Researcher: The target is the UPF0102 protein CODIS_00140 from Gammaproteobacteria: MIAKHLEYGQQAEQQALDFLQSRGLRLQERNFRCKTGEIDLVMRDAGTLVFVEVRFRQSNDFGRALETVTASKQRKLLATANRYIQMKRIDSACRFDIVALNGSGSTPMEWIKNAIQIAW

The starting design is a 68-residue minibinder: MSVEEFIIDLLKLMDGEESKKLIKAIEEGDPEIMKILEKMKDYKDFSEINRGLRELFNIIIERLKKEQ

How does it sit?

Modeller: The binder's first helix lies against target Arg75, Leu78 and Ala79. Its fourth helix reaches target Phe51, Ile85 and Phe96, and the preceding loop hydrogen-bonds to target Ile118 and Trp120. All these structures, and every change in binding, are computed rather than measured.

Researcher: The first step is Leu10→Gln/Arg54→Leu. Binder Leu10 rests on target Arg75 and Leu78; binder Arg54 meets target Ile85 and bonds to the Ile90 and Ser92 backbones. Is predicted binding stronger or weaker?

Modeller: Weaker, so the start remains the working design. Gln10 bonds to the target backbone at Arg75 and Ala79, while Leu54 loses arginine's bonds. Either edit could be responsible.

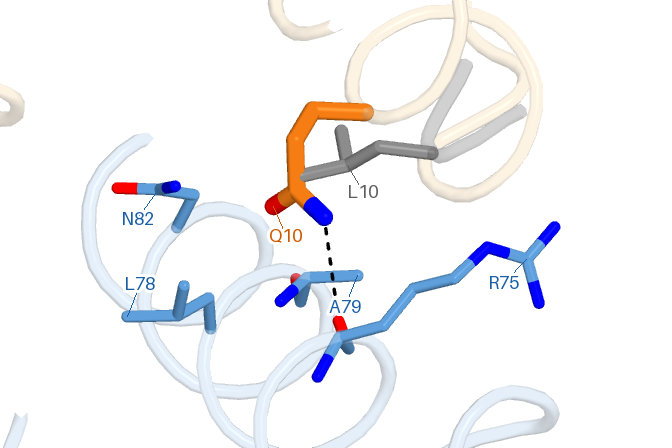
Leu10→Gln near target Arg75, Leu78 and Ala79, with the old side chain gray, the new orange and target residues blue. Only one of the repeated predictions is pictured each time, with dashes for its possible hydrogen bonds; some don't hold up in repeat predictions, and the text doesn't count them.

Researcher: Binder Phe46 nestles among target Phe51, Leu78, Ala81, Arg95 and Phe96. Would Phe46→Ile leave binding unaffected?

Modeller: No, binding is predicted to drop. Ile46 keeps a backbone bond to target Ile116 but loses Phe51, Ala81 and Arg95, probably lacking the ring's reach.

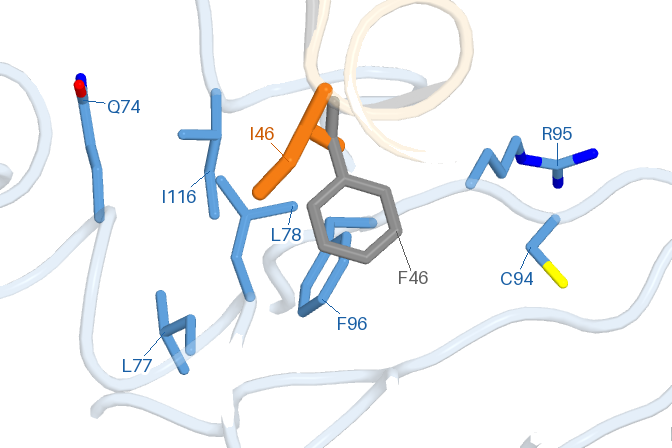
Phe46→Ile beside target Leu78, Phe96 and Ile116.

Researcher: Arg54→Val replaces the arginine that meets target Ile85, Ile90 and Ser92. How well does that variant bind?

Modeller: About as well as before, by prediction. Val54 only grazes target Asn82 and Ile85, so arginine's bonds look dispensable. That casts suspicion on the earlier Leu10→Gln.

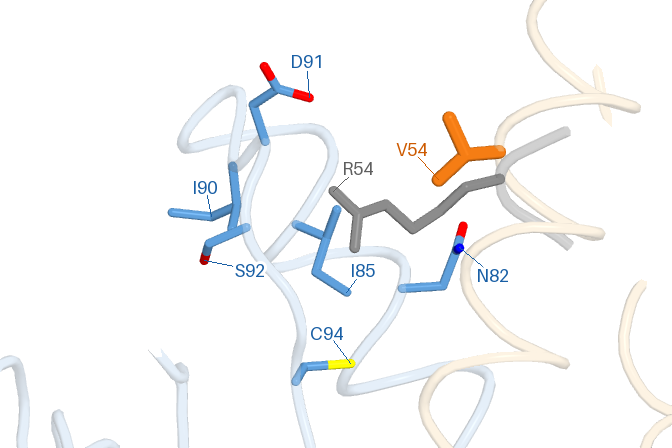
Arg54→Val near target Ile85, Ile90 and Ser92.

Researcher: Binder Met1 brushes target Arg75 and Trp120, and binder Lys44 pairs backbones with target Ile118. Does Met1→Ser/Lys44→Arg lose or gain affinity?

Modeller: It gains predicted affinity and becomes the working design. Ser1 has no lasting contact, Arg44 keeps the backbone bond, and binder Ser2 now meets target Trp120. These contacts don't clearly explain the gain or single out either edit.

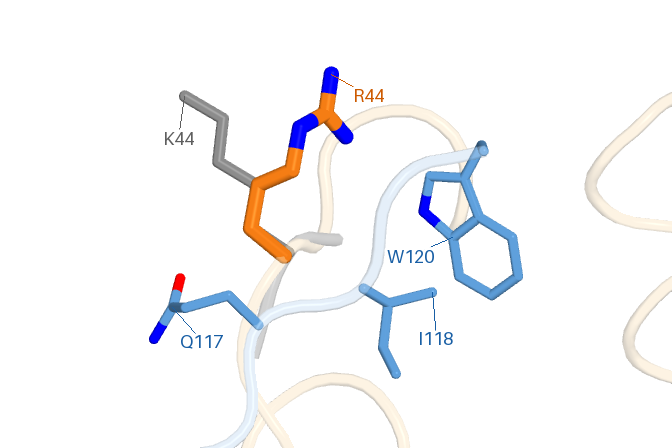
Lys44→Arg beside target Gln117, Ile118 and Trp120.

Researcher: Binder Val3 leans on target Trp120, to which binder Met40 makes a backbone hydrogen bond. Your verdict on Val3→Arg/Met40→Val: tighter, looser or the same?

Modeller: Much looser in the model. Arg3 still touches Trp120, but Val40 loses the bond. Valine suits helices less than methionine and may disturb this one, though the new charge could also matter.

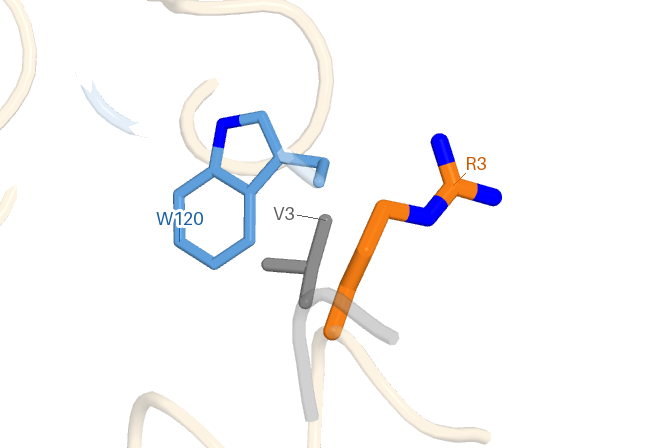
Val3→Arg beside target Trp120.

Researcher: Binder Phe6 spans target Gln74, Arg75, Leu78, Ile118 and Trp120. Does Phe6→Met make a poorer binder?

Modeller: Yes, predictions make it far poorer. Met6 retains only Ile118 and Trp120. The broad ring apparently bridges the target's helix and tail in a way a slender chain cannot.

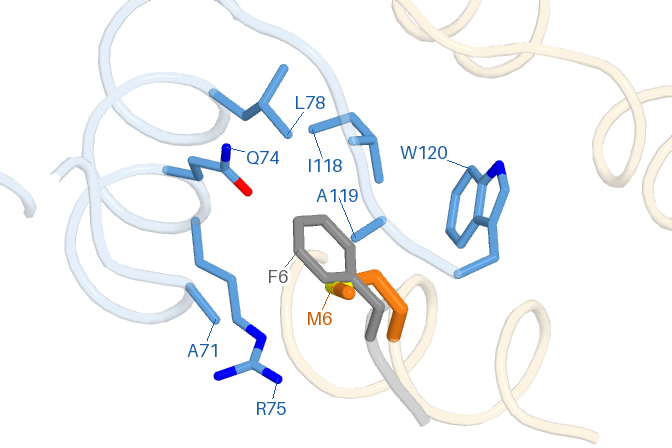
Phe6→Met among target Arg75, Leu78, Ile118 and Trp120.

Researcher: Binder Ser47 bonds to target Cys94's backbone, and binder Asn50 skims target Leu78, Asn82, Ile85 and Cys94. Is Ser47→Phe/Asn50→His stronger or weaker than the working design?

Modeller: Neither; it is predicted about on par and isn't kept. Phe47 contacts target Ala93 and Cys94, and His50 contacts Ile85 and Cys94. Hydrogen bonds lost at binder positions 46, 47 and 54 may offset that packing.

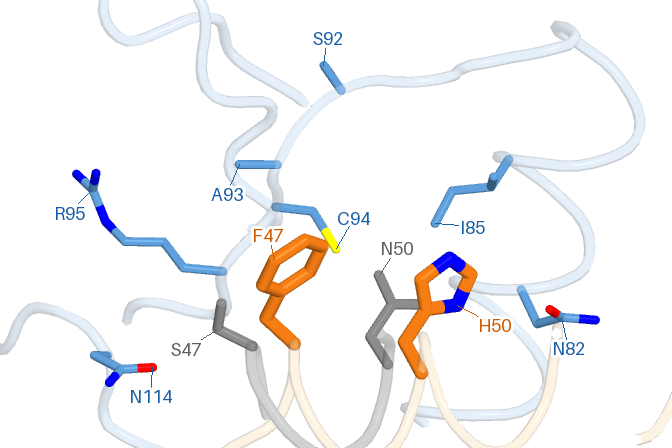
Ser47→Phe/Asn50→His near target Ile85, Ala93 and Cys94.

Researcher: Binder Met40 and Tyr43 both bond to target Trp120 through their backbones. Would Met40→Thr/Tyr43→Trp leave binding unchanged?

Modeller: No, computed binding falls sharply. Trp43 keeps its bond, while Thr40 hardly reaches Trp120. Both beta-branched replacements for Met40 lose that bond, which suggests a shared cause, though neither appears alone.

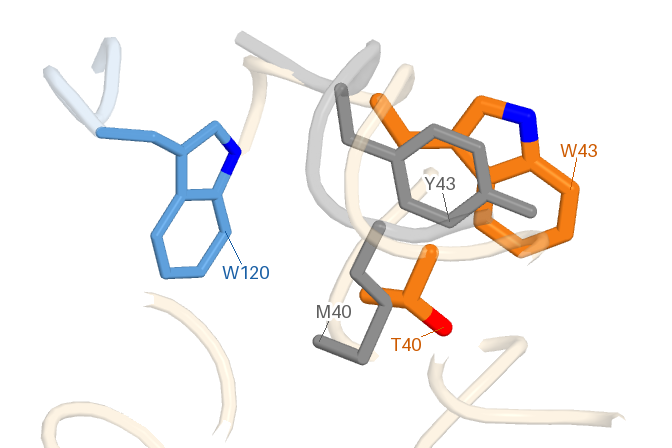
Met40→Thr/Tyr43→Trp beside target Trp120.

Researcher: Ser47→Ala removes the hydroxyl that bonds to target Cys94. How does binding fare?

Modeller: It is expected to stay about as before. Ala47 scarcely contacts Cys94, so that bond probably adds little over bonding to water.

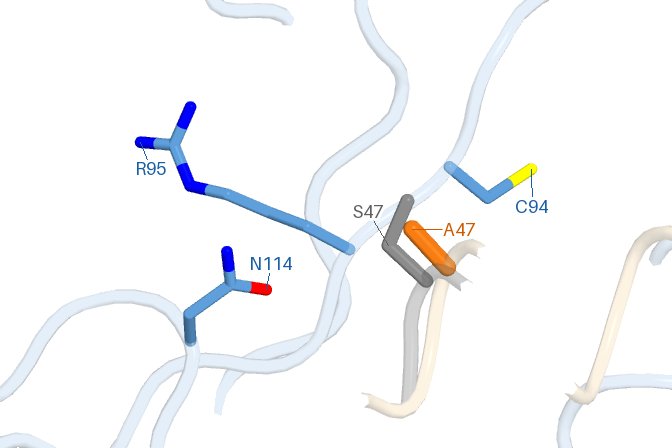
Ser47→Ala near target Cys94, Arg95 and Asn114.

Researcher: Phe6→Leu replaces the ring between the target's helix and tail. Is affinity lost or gained?

Modeller: Much predicted affinity is lost. Leu6 touches target Arg75 and Trp120 but misses Gln74, Leu78 and Ile118. As with methionine, hydrophobicity alone seems insufficient.

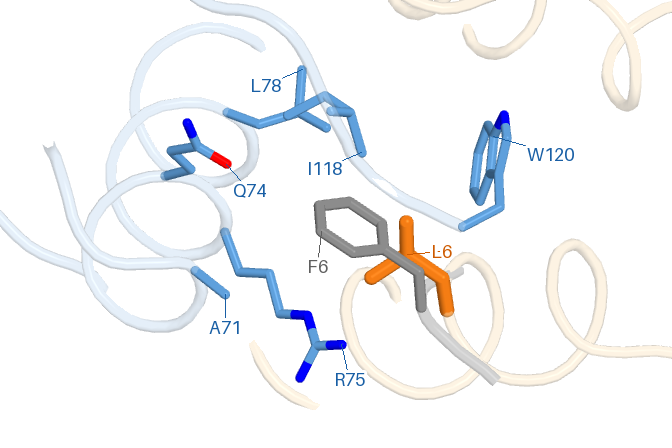
Phe6→Leu among target Arg75, Leu78, Ile118 and Trp120.

Researcher: Binder Ile7 grazes target Trp120, and binder Leu10 covers target Arg75 and Leu78. Is Ile7→Leu/Leu10→Asn tighter, looser or the same?

Modeller: Far looser, by prediction. Leu7 makes no stable contact, and Asn10 meets only target Ala79. A polar amide probably suits this patch poorly, consistent with Gln10, although both come with a second edit.

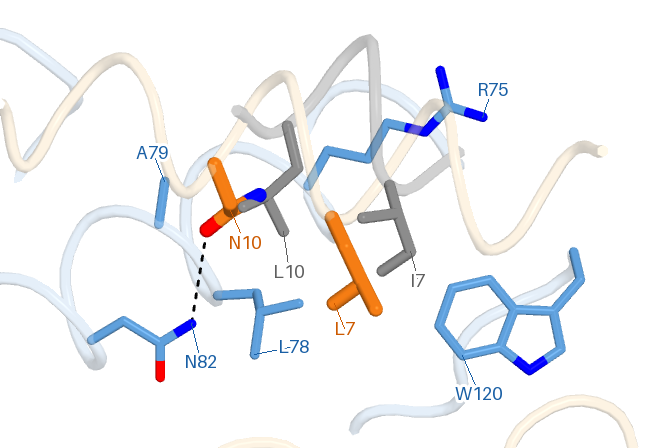
Ile7→Leu/Leu10→Asn near target Leu78, Ala79 and Trp120.

Researcher: Asn50→Ala trims a side chain lightly touching target Leu78, Asn82, Ile85 and Cys94. Is that a poorer binder?

Modeller: No, it is predicted to be better, and becomes the working design. Ala50 only brushes target Asn82 and Ile85. Binder Leu13, Phe46 and Phe57 gain contacts with target Ala79, Cys94 and Gln86 respectively, while some first-helix contacts disappear. Alanine may steady the helix or spare an amide from shedding water.

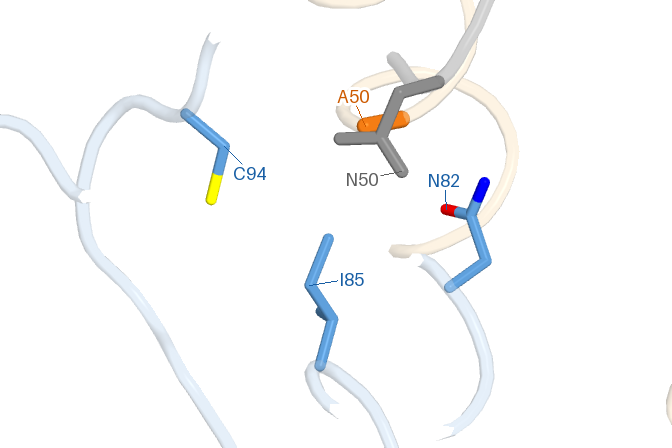
Asn50→Ala beside target Asn82, Ile85 and Cys94.

Researcher: Binder Glu18 forms a salt bridge with target Arg89, and binder Ser47 bonds to target Cys94. Is Glu18→Asn/Ser47→Gly stronger or weaker?

Modeller: Neither; modelled binding is comparable, and the working design stays. Asn18 loses the bridge and Gly47 just skims Cys94, so neither polar link looks essential.

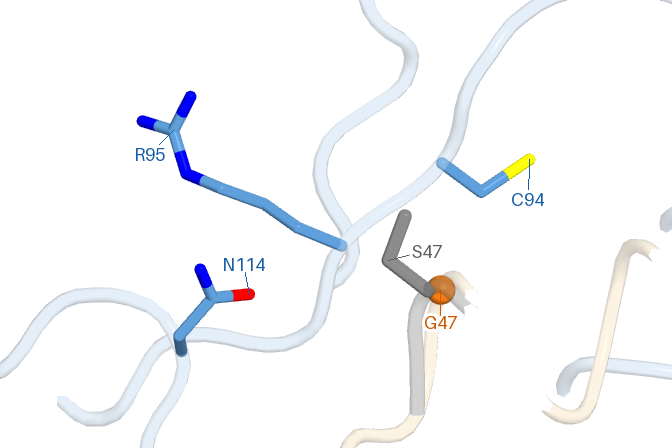
Ser47→Gly near target Cys94, Arg95 and Asn114.

Researcher: Binder Tyr43 and Arg44 bond to target Trp120 and Ile118 respectively. Would Tyr43→Glu/Arg44→Tyr leave binding unaffected?

Modeller: Yes, essentially unaffected in the model, and the pair isn't kept. Both bonds persist, and binder Lys41 adds one to target Trp120. These bonds use the binder's backbone, which probably explains the tolerance.

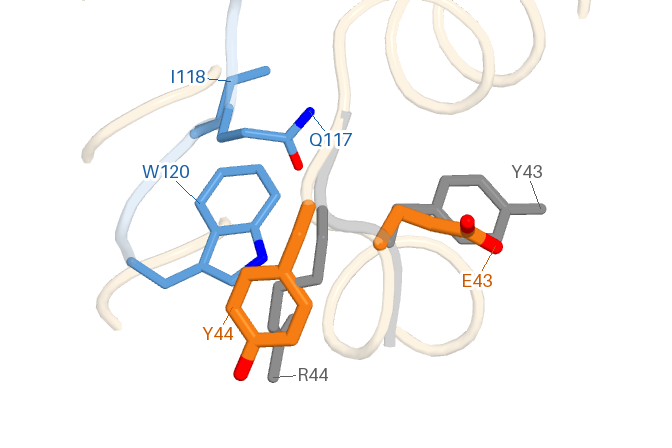
Tyr43→Glu/Arg44→Tyr beside target Gln117, Ile118 and Trp120.

Researcher: Binder Phe46 now touches target Cys94 along with its earlier partners. How well does this working design bind after Phe46→Ile?

Modeller: Far less well, the prediction says. Ile46 contacts target Gln74, Leu78, Phe96 and Ile116 but loses Phe51, Ala81, Cys94 and Arg95. Again, the pocket seems underfilled.

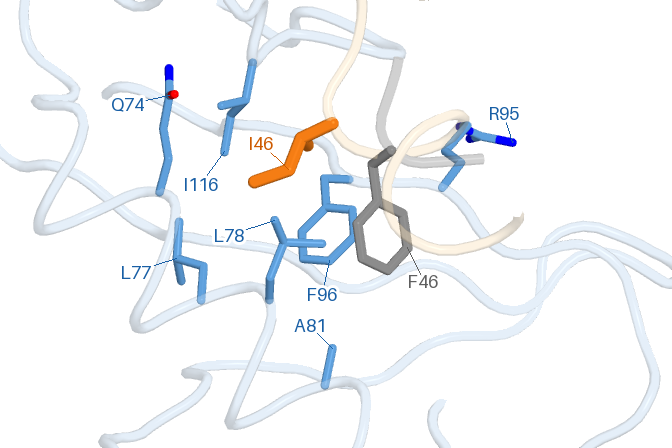
Phe46→Ile among target Leu78, Ala81, Phe96 and Ile116.

Researcher: Binder Ile49 lies against target Ile118 and Trp120. Does Ile49→Val lose or gain affinity?

Modeller: Neither is predicted. Val49 keeps both contacts and adds target Leu78, so a slightly smaller hydrophobic side chain apparently suffices.

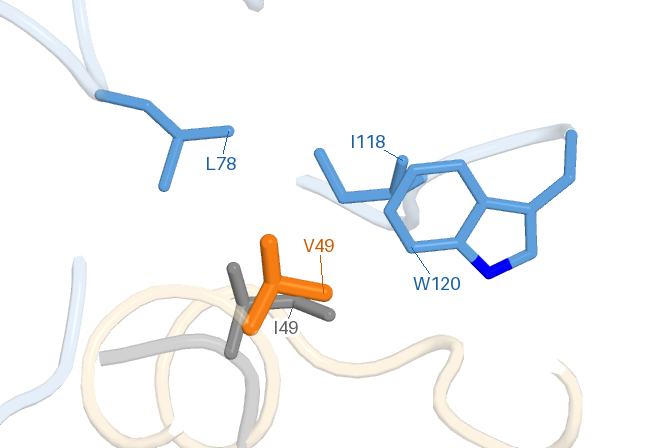
Ile49→Val beside target Leu78, Ile118 and Trp120.

Researcher: Binder Asp45 touches and hydrogen-bonds to target Asn114. Is Asp45→Thr tighter, looser or the same?

Modeller: Looser, as computed. Thr45 only grazes target Ile116 and Gln117, and losing the Asn114 bond plausibly loosens the binder's loop.

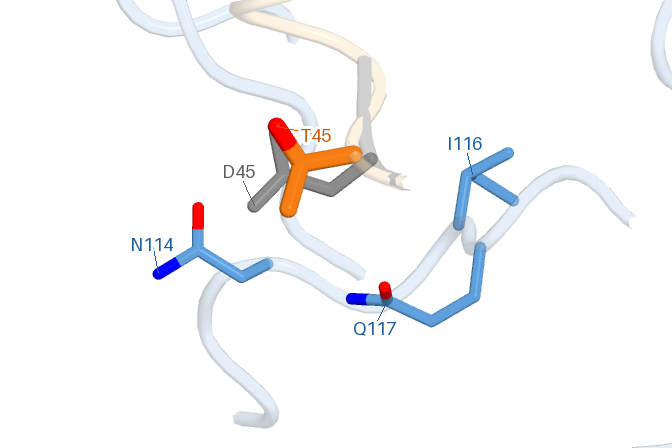
Asp45→Thr near target Asn114, Ile116 and Gln117.

Researcher: Which design is best overall?

Modeller: The working design carrying Met1→Ser/Lys44→Arg/Asn50→Ala. It is predicted to bind better than the start, with a confidently modelled interface: SSVEEFIIDLLKLMDGEESKKLIKAIEEGDPEIMKILEKMKDYRDFSEIARGLRELFNIIIERLKKEQ

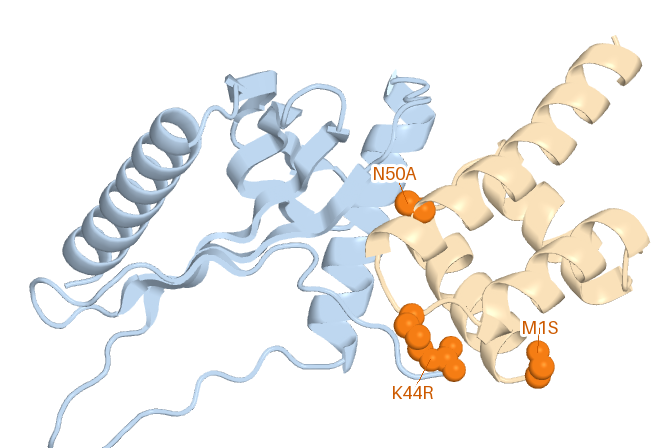
The final complex, with the target pale blue, the binder pale orange and side chains that differ from the start as orange spheres.

Researcher: What does this target want from a binder?

Modeller: The predictions favor two aromatic anchors: binder Phe6 bridging target Leu78, Ile118 and Trp120, and binder Phe46 reaching target Phe51, Ala81 and Phe96. They also favor binder Asp45 against target Asn114, a small alanine at position 50, and isoleucine or valine at 49. Paired edits suggest, less firmly, keeping binder Leu10 and Met40.

Binder positions 18, 43, 44, 47 and 54 appear more forgiving, though the loop's backbone bonds at 43 and 44 persist through those edits and may still matter. The predictions argue against trading either anchor's ring for an aliphatic chain and, more tentatively, against polar amides at 10 or beta-branched residues at 40.